Researcher: How does a binder fit a surface that mixes arginine and lysine with a methionine and exposed backbone? The target is a DUF306 domain-containing protein from Janthinobacterium, and the design is a 90-residue minibinder.

Target: MLHRLKYLLLAAAIAMAGGCAATSDSAKPDNGLAPQASLTNTYWKLTQLDGAPVTMAPQQEREVRITLSDDGKVTGFTGCNRVMGGYTLAGTALRFTQLAGTRMACPPPLMQLESAVLANLNSVTGYQLEGEKLILLKDGAPVARFESVYL

Starting binder: MEELLEEVREEFEREVGDDAEVAVRHKDEPIAALLIDADAPKEKKEELLRRLRERLRAAGLKVEFLDSWIQPPDPGEDVAYWFVNLRVSQ

Backbone model:
């Protein structure tokens, strides 16, 4: 495992097992180890798209996800192809720019998922963070929901 | 533009096999983005980039370098990729 330093970050939350900490410290999320996630450098797994829950399709080998790097790049997986590009950020205003994707052919359900994911990302104008959840917004309306995954 | 860029992408990927992949954006400032294993030899990476640029130009496209970066491996993968973005135009 190349990422043993990730384990050190997770181990910092072990002390909560005793229940001795100040109870007013509701800053600790309910899974015991999940502080509010950062928008950048987080693996964001898609859980809802255009108001509908997302589950793995048959033949889908990887979950839909995005990661925003703090150098202004976004990368991800659409259910079929890699996607990459940039983003601009000003406060909670967020826009993806110059999105490009690889061109593998996939079964029709995965091509439909990819098309919907790309259209959704291209429509985004803002975001909201709630604990370990990312909500993407179009003109203030939620259009996608993600959850952070620590690997 | 779209058909021409797709023809170049398909021919290039057929020629180079697993050595590289090309991501594309067809509309609103079209892009060809080269993806190569970041650990590939420097000469190989430079050669593949040169070949892609040459094929794009031979197809009549103007090619402008935008940027490049290294993407760390996705979780569960062990390959980092060197990404090179090229703007293409007619």
């Amino acid at each position: 495992m190349l990422h043993r330093l990730k384990y050190l970050l997770l181990a910092a939350a072990i002390a909560m097992a005793g229940g001795c900490a100040a109870t007013s410290d509701s800053a600790k999320p309910d899974n015991g180890l999940a502080p509010q996630a950062s928008l950048t450098n987080t693996y964001w797994k898609l859980t809802q798209l255009d108001g509908a829950p997302v589950t793995m399709a048959p033949q889908q080998e990887r979950e839909v996800r995005i990661t925003l790097s703090d150098d202004g790049k976004v990368t991800g997986f659409t259910g079929c192809n890699r996607v990459m590009g940039g983003y601009t950020l000003a406060g909670t205003a967020l826009r993806f720019t110059q999105l490009a994707g690889t061109r593998m052919a996939c079964p029709p359900p995965l091509m439909q998922l990819e098309s919907a994911v790309l259209a959704n990302l291209n429509s985004v104008t803002g975001y909201q963070l709630e604990g370990e959840k990312l909500i993407l917004l179009k003109d203030g309306a939620p259009v996608a929901r993600f959850e952070s995954v620590y690997l | 533009m779209e058909e021409l860029l797709e023809e170049v992408r398909e021919e290039f990927e057929r020629e180079v096999g697993d050595d590289a992949e090309v991501a594309v954006r067809h509309k609103d400032e079209p892009i060809a983005a080269l993806l190569i294993d970041a650990d590939a030899p420097k000469e190989k990476k430079e050669e593949l980039l040169r070949r892609l640029r040459e094929r794009l130009r031979a197809a009549g496209l103007k090619v402008e370098f935008l940027d490049s970066w290294i993407q760390p491996p996705d979780p569960g993968e062990d390959v980092a990729y060197w990404f090179v973005n090229l703007r293409v135009s007619q």

Modeller: Every structure and outcome here is a computed prediction, not a laboratory measurement.

Researcher: Take E6→Q. In the binder's first helix, E6 forms a salt bridge with target R103. Is the mutant better or worse than the start?

Modeller: Far worse in predicted binding, with no reliable placement on the target. Glutamine is similar in size but neutral, so the charge probably matters.

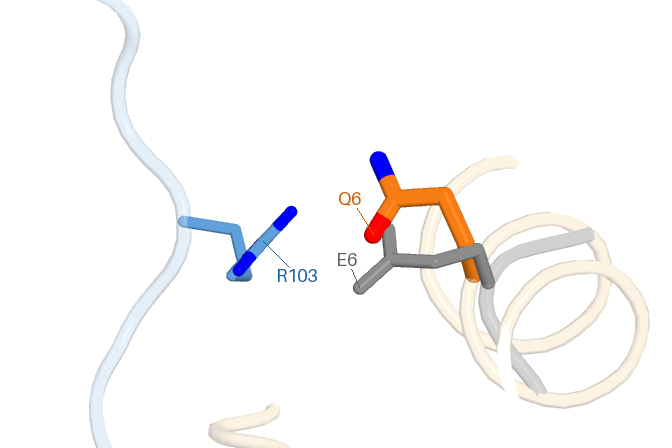
E6→Q overlaid on the earlier pose near target R103, with the old side chain gray, the new one orange and target residues blue. Only one of the repeated predictions is pictured each time, with dashes for its possible hydrogen bonds; some don't hold up in repeat predictions, and the text doesn't count them.

Researcher: Binder A23, in the first strand, sits against target M84, A100, G101 and T102. Does A23→R bind more tightly?

Modeller: No, predicted binding is much weaker, and the pose becomes uncertain. Arginine likely needs more room than this spot offers.

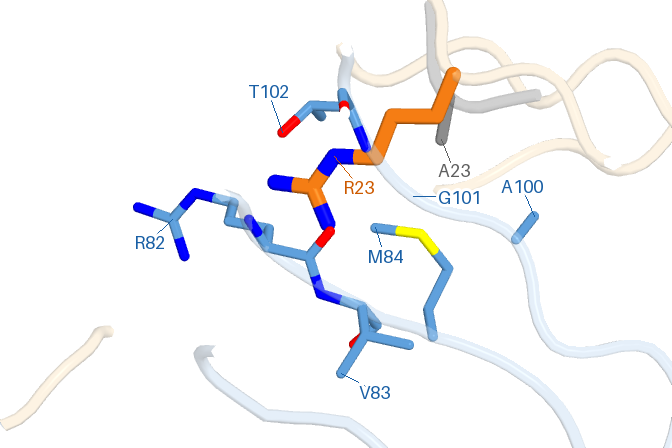
A23→R overlaid on the earlier pose, by target M84 and A100 to T102.

Researcher: Does H26→I + G76→D retain, exceed or fall short of the starting binding? Both are in binder loops: H26 grazes target R103, and G76 has no steady partner.

Modeller: It is predicted to exceed it, so both swaps enter the current lead. Binder D76 forms a salt bridge with target R62, I26 makes no lasting contact, and E6 loses its packing on target R103. The new charge pair may explain the gain, but neither swap is isolated.

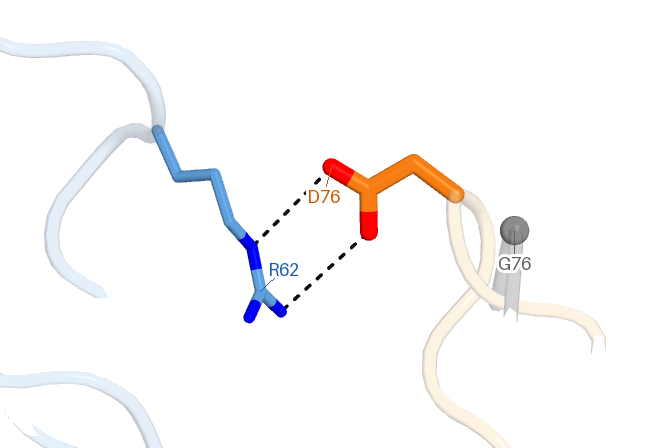
G76→D beside target R62.

Researcher: Does the binder attach better after D74→P + V79→S? Its loop residue D74 now only brushes target R62 and R82, while V79 has no stable contact.

Modeller: No, it is modelled to attach far less well. Binder P74 grazes target Y43 and R65, and S79 stays unengaged, although binder Y81 gains a hydrogen bond to target R82. Lost charge or an altered loop shape could be responsible.

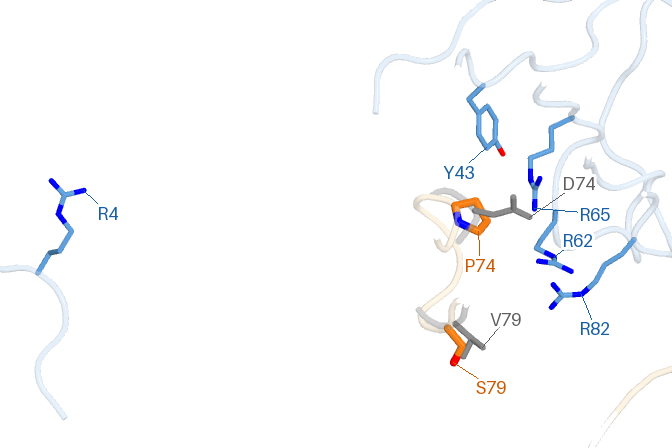
D74→P + V79→S with target Y43, R62, R65 and R82.

Researcher: Binder R25 lies along target Q98, L99 and A100, hydrogen bonding to the L99 backbone. Is R25→L better or worse?

Modeller: Worse; predicted binding drops steeply, and no clear pose emerges. Leucine's side chain cannot donate that hydrogen bond, which may be why.

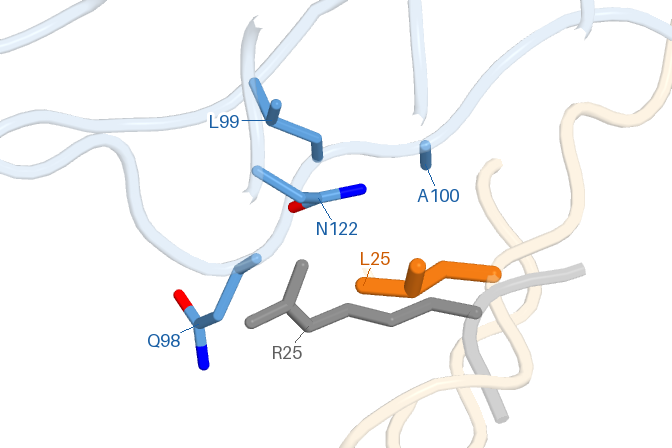
R25→L near target Q98, L99 and A100.

Researcher: Does V24→A + L35→Q tighten binding? Binder V24 pairs backbone to backbone with target G101 and touches R103; binder L35, in the second strand, rests on target M84.

Modeller: No, computed binding is far weaker, with no dependable arrangement. Both swaps remove nonpolar surface, so either could undermine the interface or the binder's own sheet.

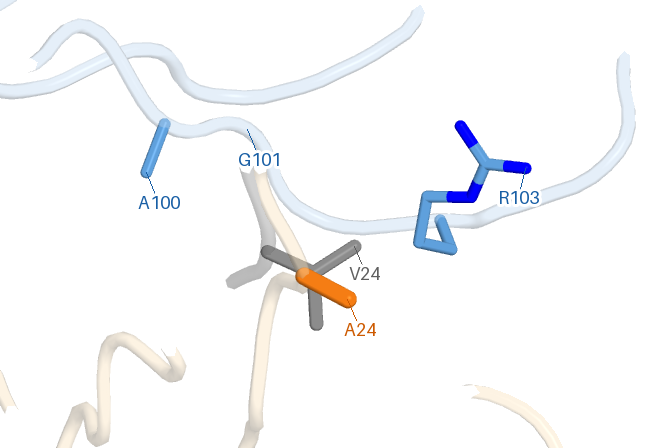
V24→A overlaid on the earlier pose, by target A100, G101 and R103.

Researcher: In the binder's third strand, Q71 contacts target T75. How does Q71→R measure up to the current lead?

Modeller: It falls far short in the prediction and finds no settled position. A longer, positive side chain may be unwelcome near target K73 and R82.

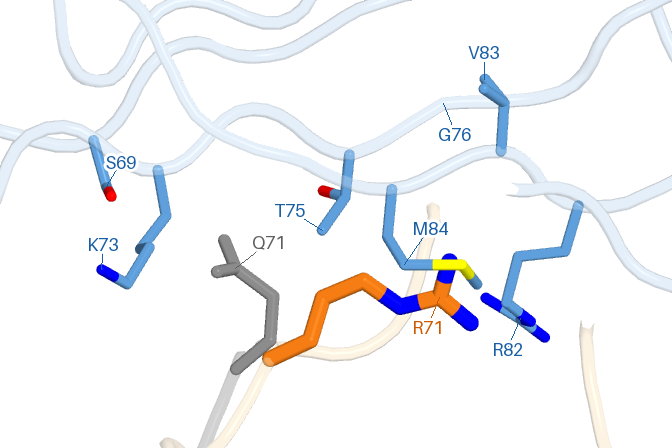
Q71→R overlaid on the earlier pose, near target K73, T75 and R82.

Researcher: Binder N85, in the fourth strand, has no consistent target contact. Does N85→F improve attachment?

Modeller: Yes, predicted attachment is far better, and this becomes the current lead. The ring packs against target M84, G85 and A100, plausibly covering a nonpolar patch that asparagine left unused. Target R103 also gains a salt bridge from binder E2 and packing from binder E6.

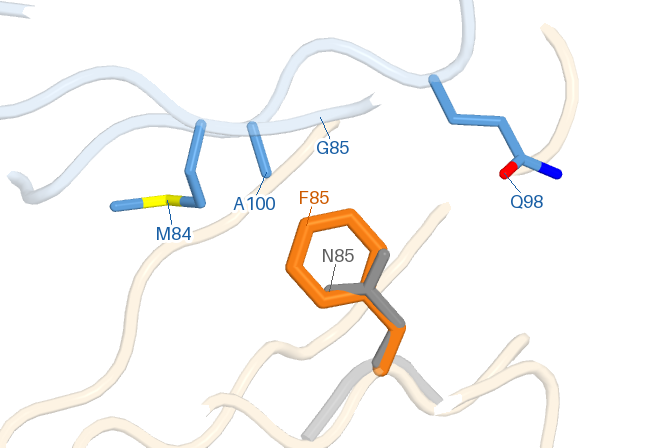
N85→F with target M84, G85 and A100.

Researcher: Is L35→W + W69→D better or worse? Binder L35 touches target M84, and binder W69 lies against target K73.

Modeller: Much worse by prediction, and the complex is poorly defined. Tryptophan may crowd position 35, or aspartate may fail to replace the broad ring at 69; the pair cannot tell us which.

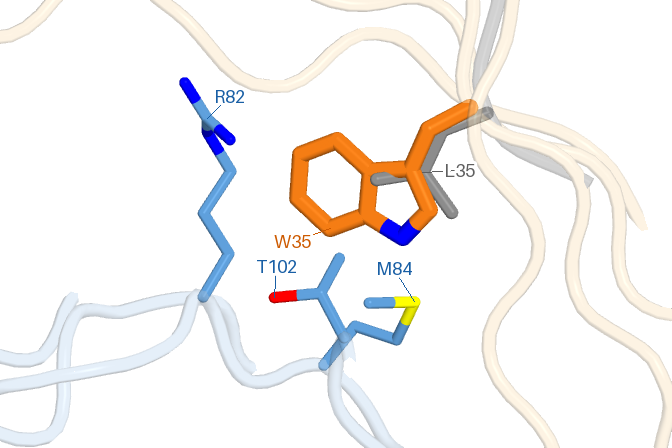
L35→W near target R82, M84 and T102.

Researcher: Binder E77 forms salt bridges with target R62 and R82, while binder F85 covers the patch around target M84. Does E77→D + F85→S bind more tightly?

Modeller: No, expected binding is much weaker. The pose shifts: binder D77 only skims target M1 and R82, and binder S85 disengages, though D74 picks up packing on target R65. Shorter reach and the missing ring could both contribute.

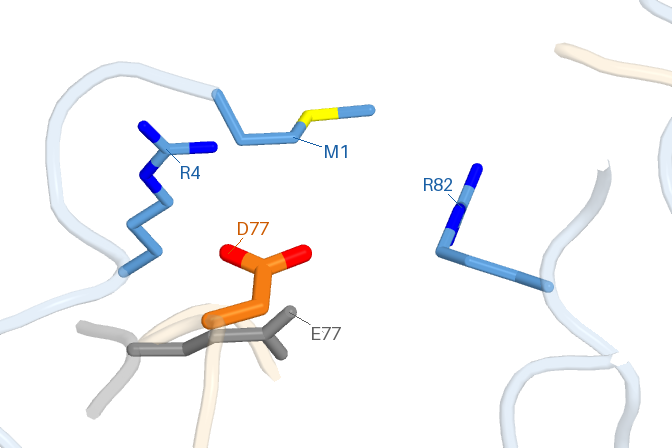
E77→D near target M1, R4 and R82, with the old binder overlaid on the new pose.

Researcher: Does A23→Q + P75→I match, beat or trail the current lead? Binder A23 nestles by target M84 and A100 to T102; binder P75 touches target Y43 and L151.

Modeller: Its predicted binding trails badly, without a trustworthy pose. Crowding at 23 would fit the earlier arginine result, but the loop swap may also hurt.

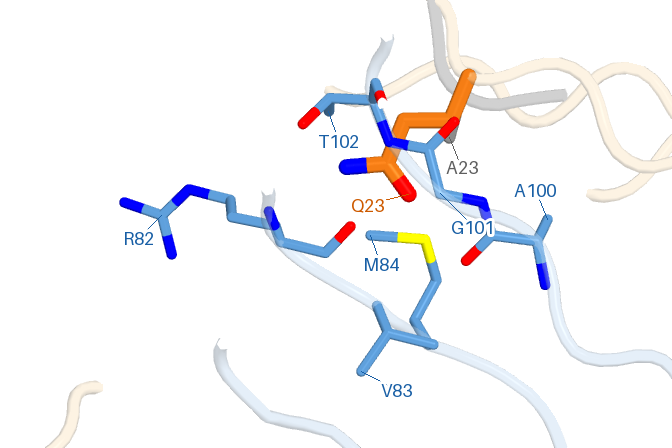
A23→Q overlaid on the earlier pose, by target M84 and A100 to T102.

Researcher: Does L35→Y alone, replacing the binder leucine against target M84, help it attach?

Modeller: No, it is predicted to attach less well. Tyrosine reaches target R82, M84 and T102, but binder Y81 loses its packing on R82, and binder E2 its bridge to target R103. The larger ring may unsettle neighbouring contacts.

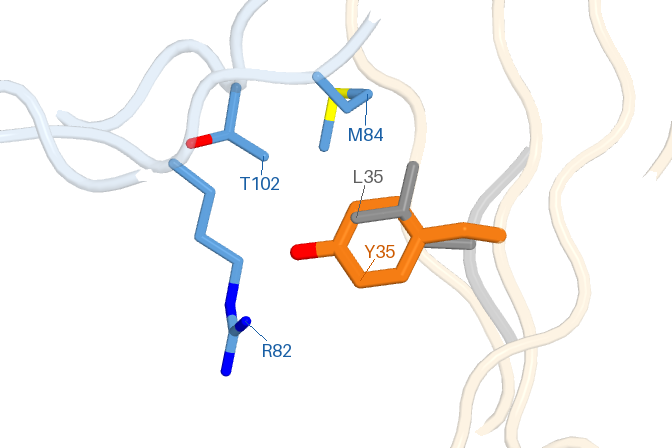
L35→Y with target R82, M84 and T102.

Researcher: Binder P73 has no steady contact, and binder D74 now forms a salt bridge with target R65. Is P73→K + D74→E better or worse?

Modeller: Better; predicted binding improves, and both swaps join the current lead. The lysine stays unengaged. Binder E74 keeps the bridge, packs against target R65 and T67, and hydrogen bonds to T67. Binder E21 gains a bridge to target R82, and binder D76 settles against target Y43 and R65. Glutamate's reach may help, as may freeing the loop from proline.

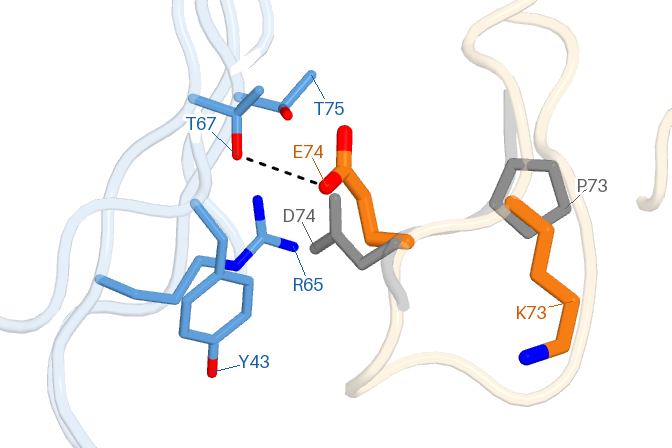
P73→K + D74→E near target Y43, R65 and T67.

Researcher: Does Q71→L + E77→R bind more tightly? Binder Q71 now hydrogen bonds to target S69 and touches T75; binder E77 pairs with target R62, R65 and R82.

Modeller: No, modelled binding is far weaker, with no convincing placement. Arginine facing arginines probably repels, and leucine cannot supply the hydrogen bond, though their effects are not separated.

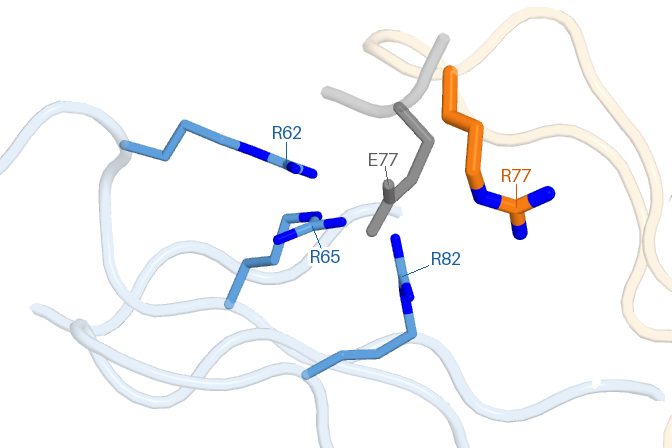
E77→R with target R62, R65 and R82.

Researcher: How does L35→V + E74→Q compare? Binder L35 meets target M84, and binder E74 engages target R65 and T67.

Modeller: It retains about the same predicted binding, so the current lead stands. Valine only brushes target M84 and T102. Glutamine loses the salt bridge but keeps the packing and hydrogen bond, suggesting that charge is dispensable here. There may be compensation, however: binder I26 gains a backbone hydrogen bond to target L99 as binder R25 loses its bond there.

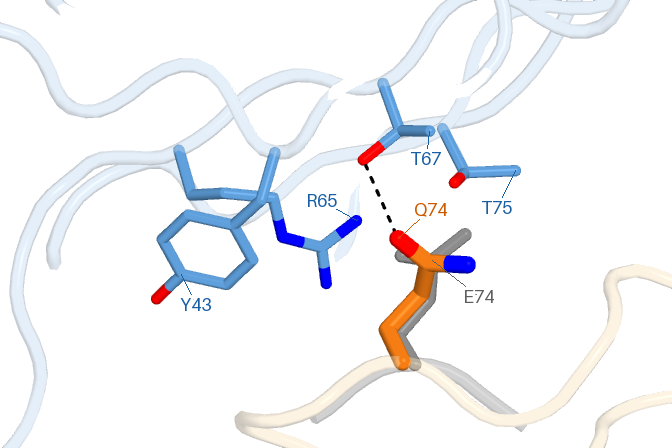
E74→Q near target Y43, R65 and T67.

Researcher: Does E74→R, at that same contact with target R65 and T67, improve attachment?

Modeller: No, computed attachment is far poorer, and the pose is unresolved. A neutral residue seems tolerable, whereas a positive one is likely repelled by target R65.

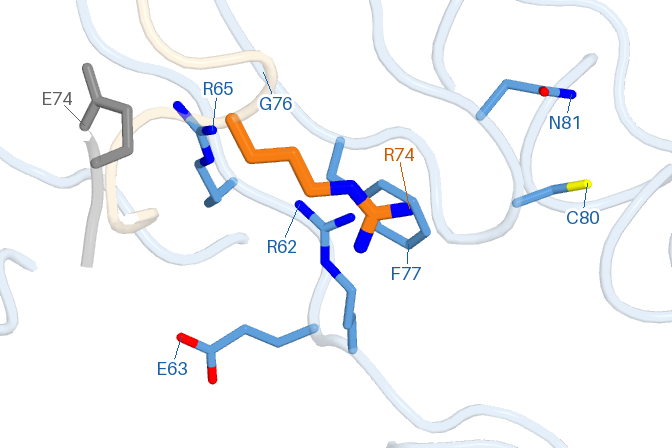
E74→R overlaid on the earlier pose, near target R62, E63 and R65.

Researcher: Is A23→V better or worse, where the binder's alanine meets target M84 and A100 to T102?

Modeller: Predicted binding drops sharply, leaving no assured pose. Even valine appears too bulky, consistent with arginine and glutamine here.

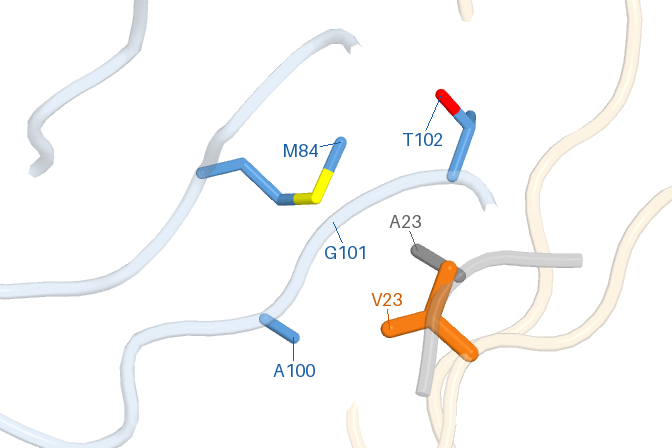
A23→V with target M84, A100, G101 and T102.

Researcher: Binder E6 and E21 form salt bridges with target R103 and R82, respectively. Does E6→R + E21→R bind more tightly?

Modeller: No, binding is predicted to be much weaker, and the binder cannot be placed reliably. Both swaps probably turn attraction into repulsion.

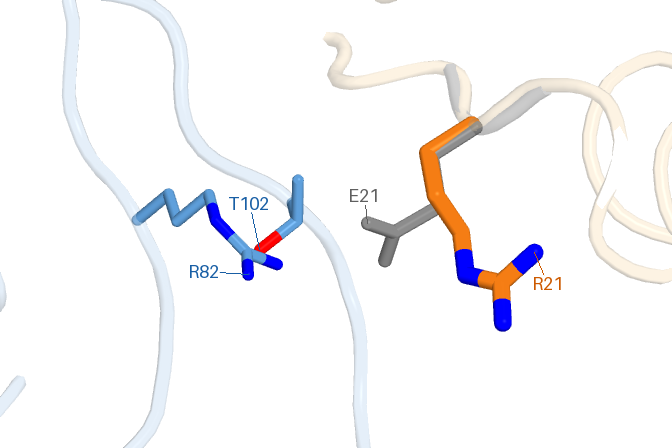
E21→R overlaid on the earlier pose, near target R82 and T102.

Researcher: Which design comes out best overall?

Modeller: The one carrying H26→I + P73→K + D74→E + G76→D + N85→F. It has a confidently modelled interface and far better predicted binding than the start.

Final binder: MEELLEEVREEFEREVGDDAEVAVRIKDEPIAALLIDADAPKEKKEELLRRLRERLRAAGLKVEFLDSWIQPKEPDEDVAYWFVFLRVSQ

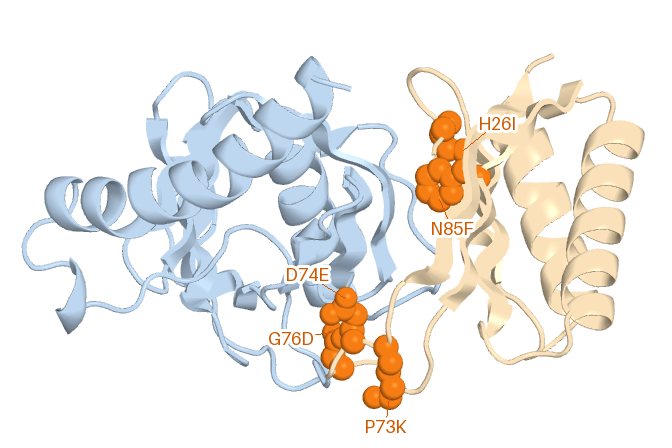
The final complex, with the target pale blue, the binder pale orange and side chains that differ from the start as orange spheres.

Researcher: What does this target want from a binder?

Modeller: The predictions favor a closely fitted nonpolar centre flanked by acids. Around target M84, that means a tiny alanine at binder 23, a modest aliphatic residue at 35, and phenylalanine at 85, the only swap that helps alone. Binder V24 and R25 hydrogen bond to target backbone, while polar Q71 meets target S69 and T75. Binder W69, Y81 and F83 add aromatic packing, though their individual worth is untested.

Acids at binder 6, 21, 76 and 77 face the target's arginines, and 74 appears to suit glutamate or glutamine. The predictions argue against enlarging binder 23, putting big rings at 35, neutralizing 6, trading arginine for leucine at 25, or adding positive charge where it faces the target's arginines.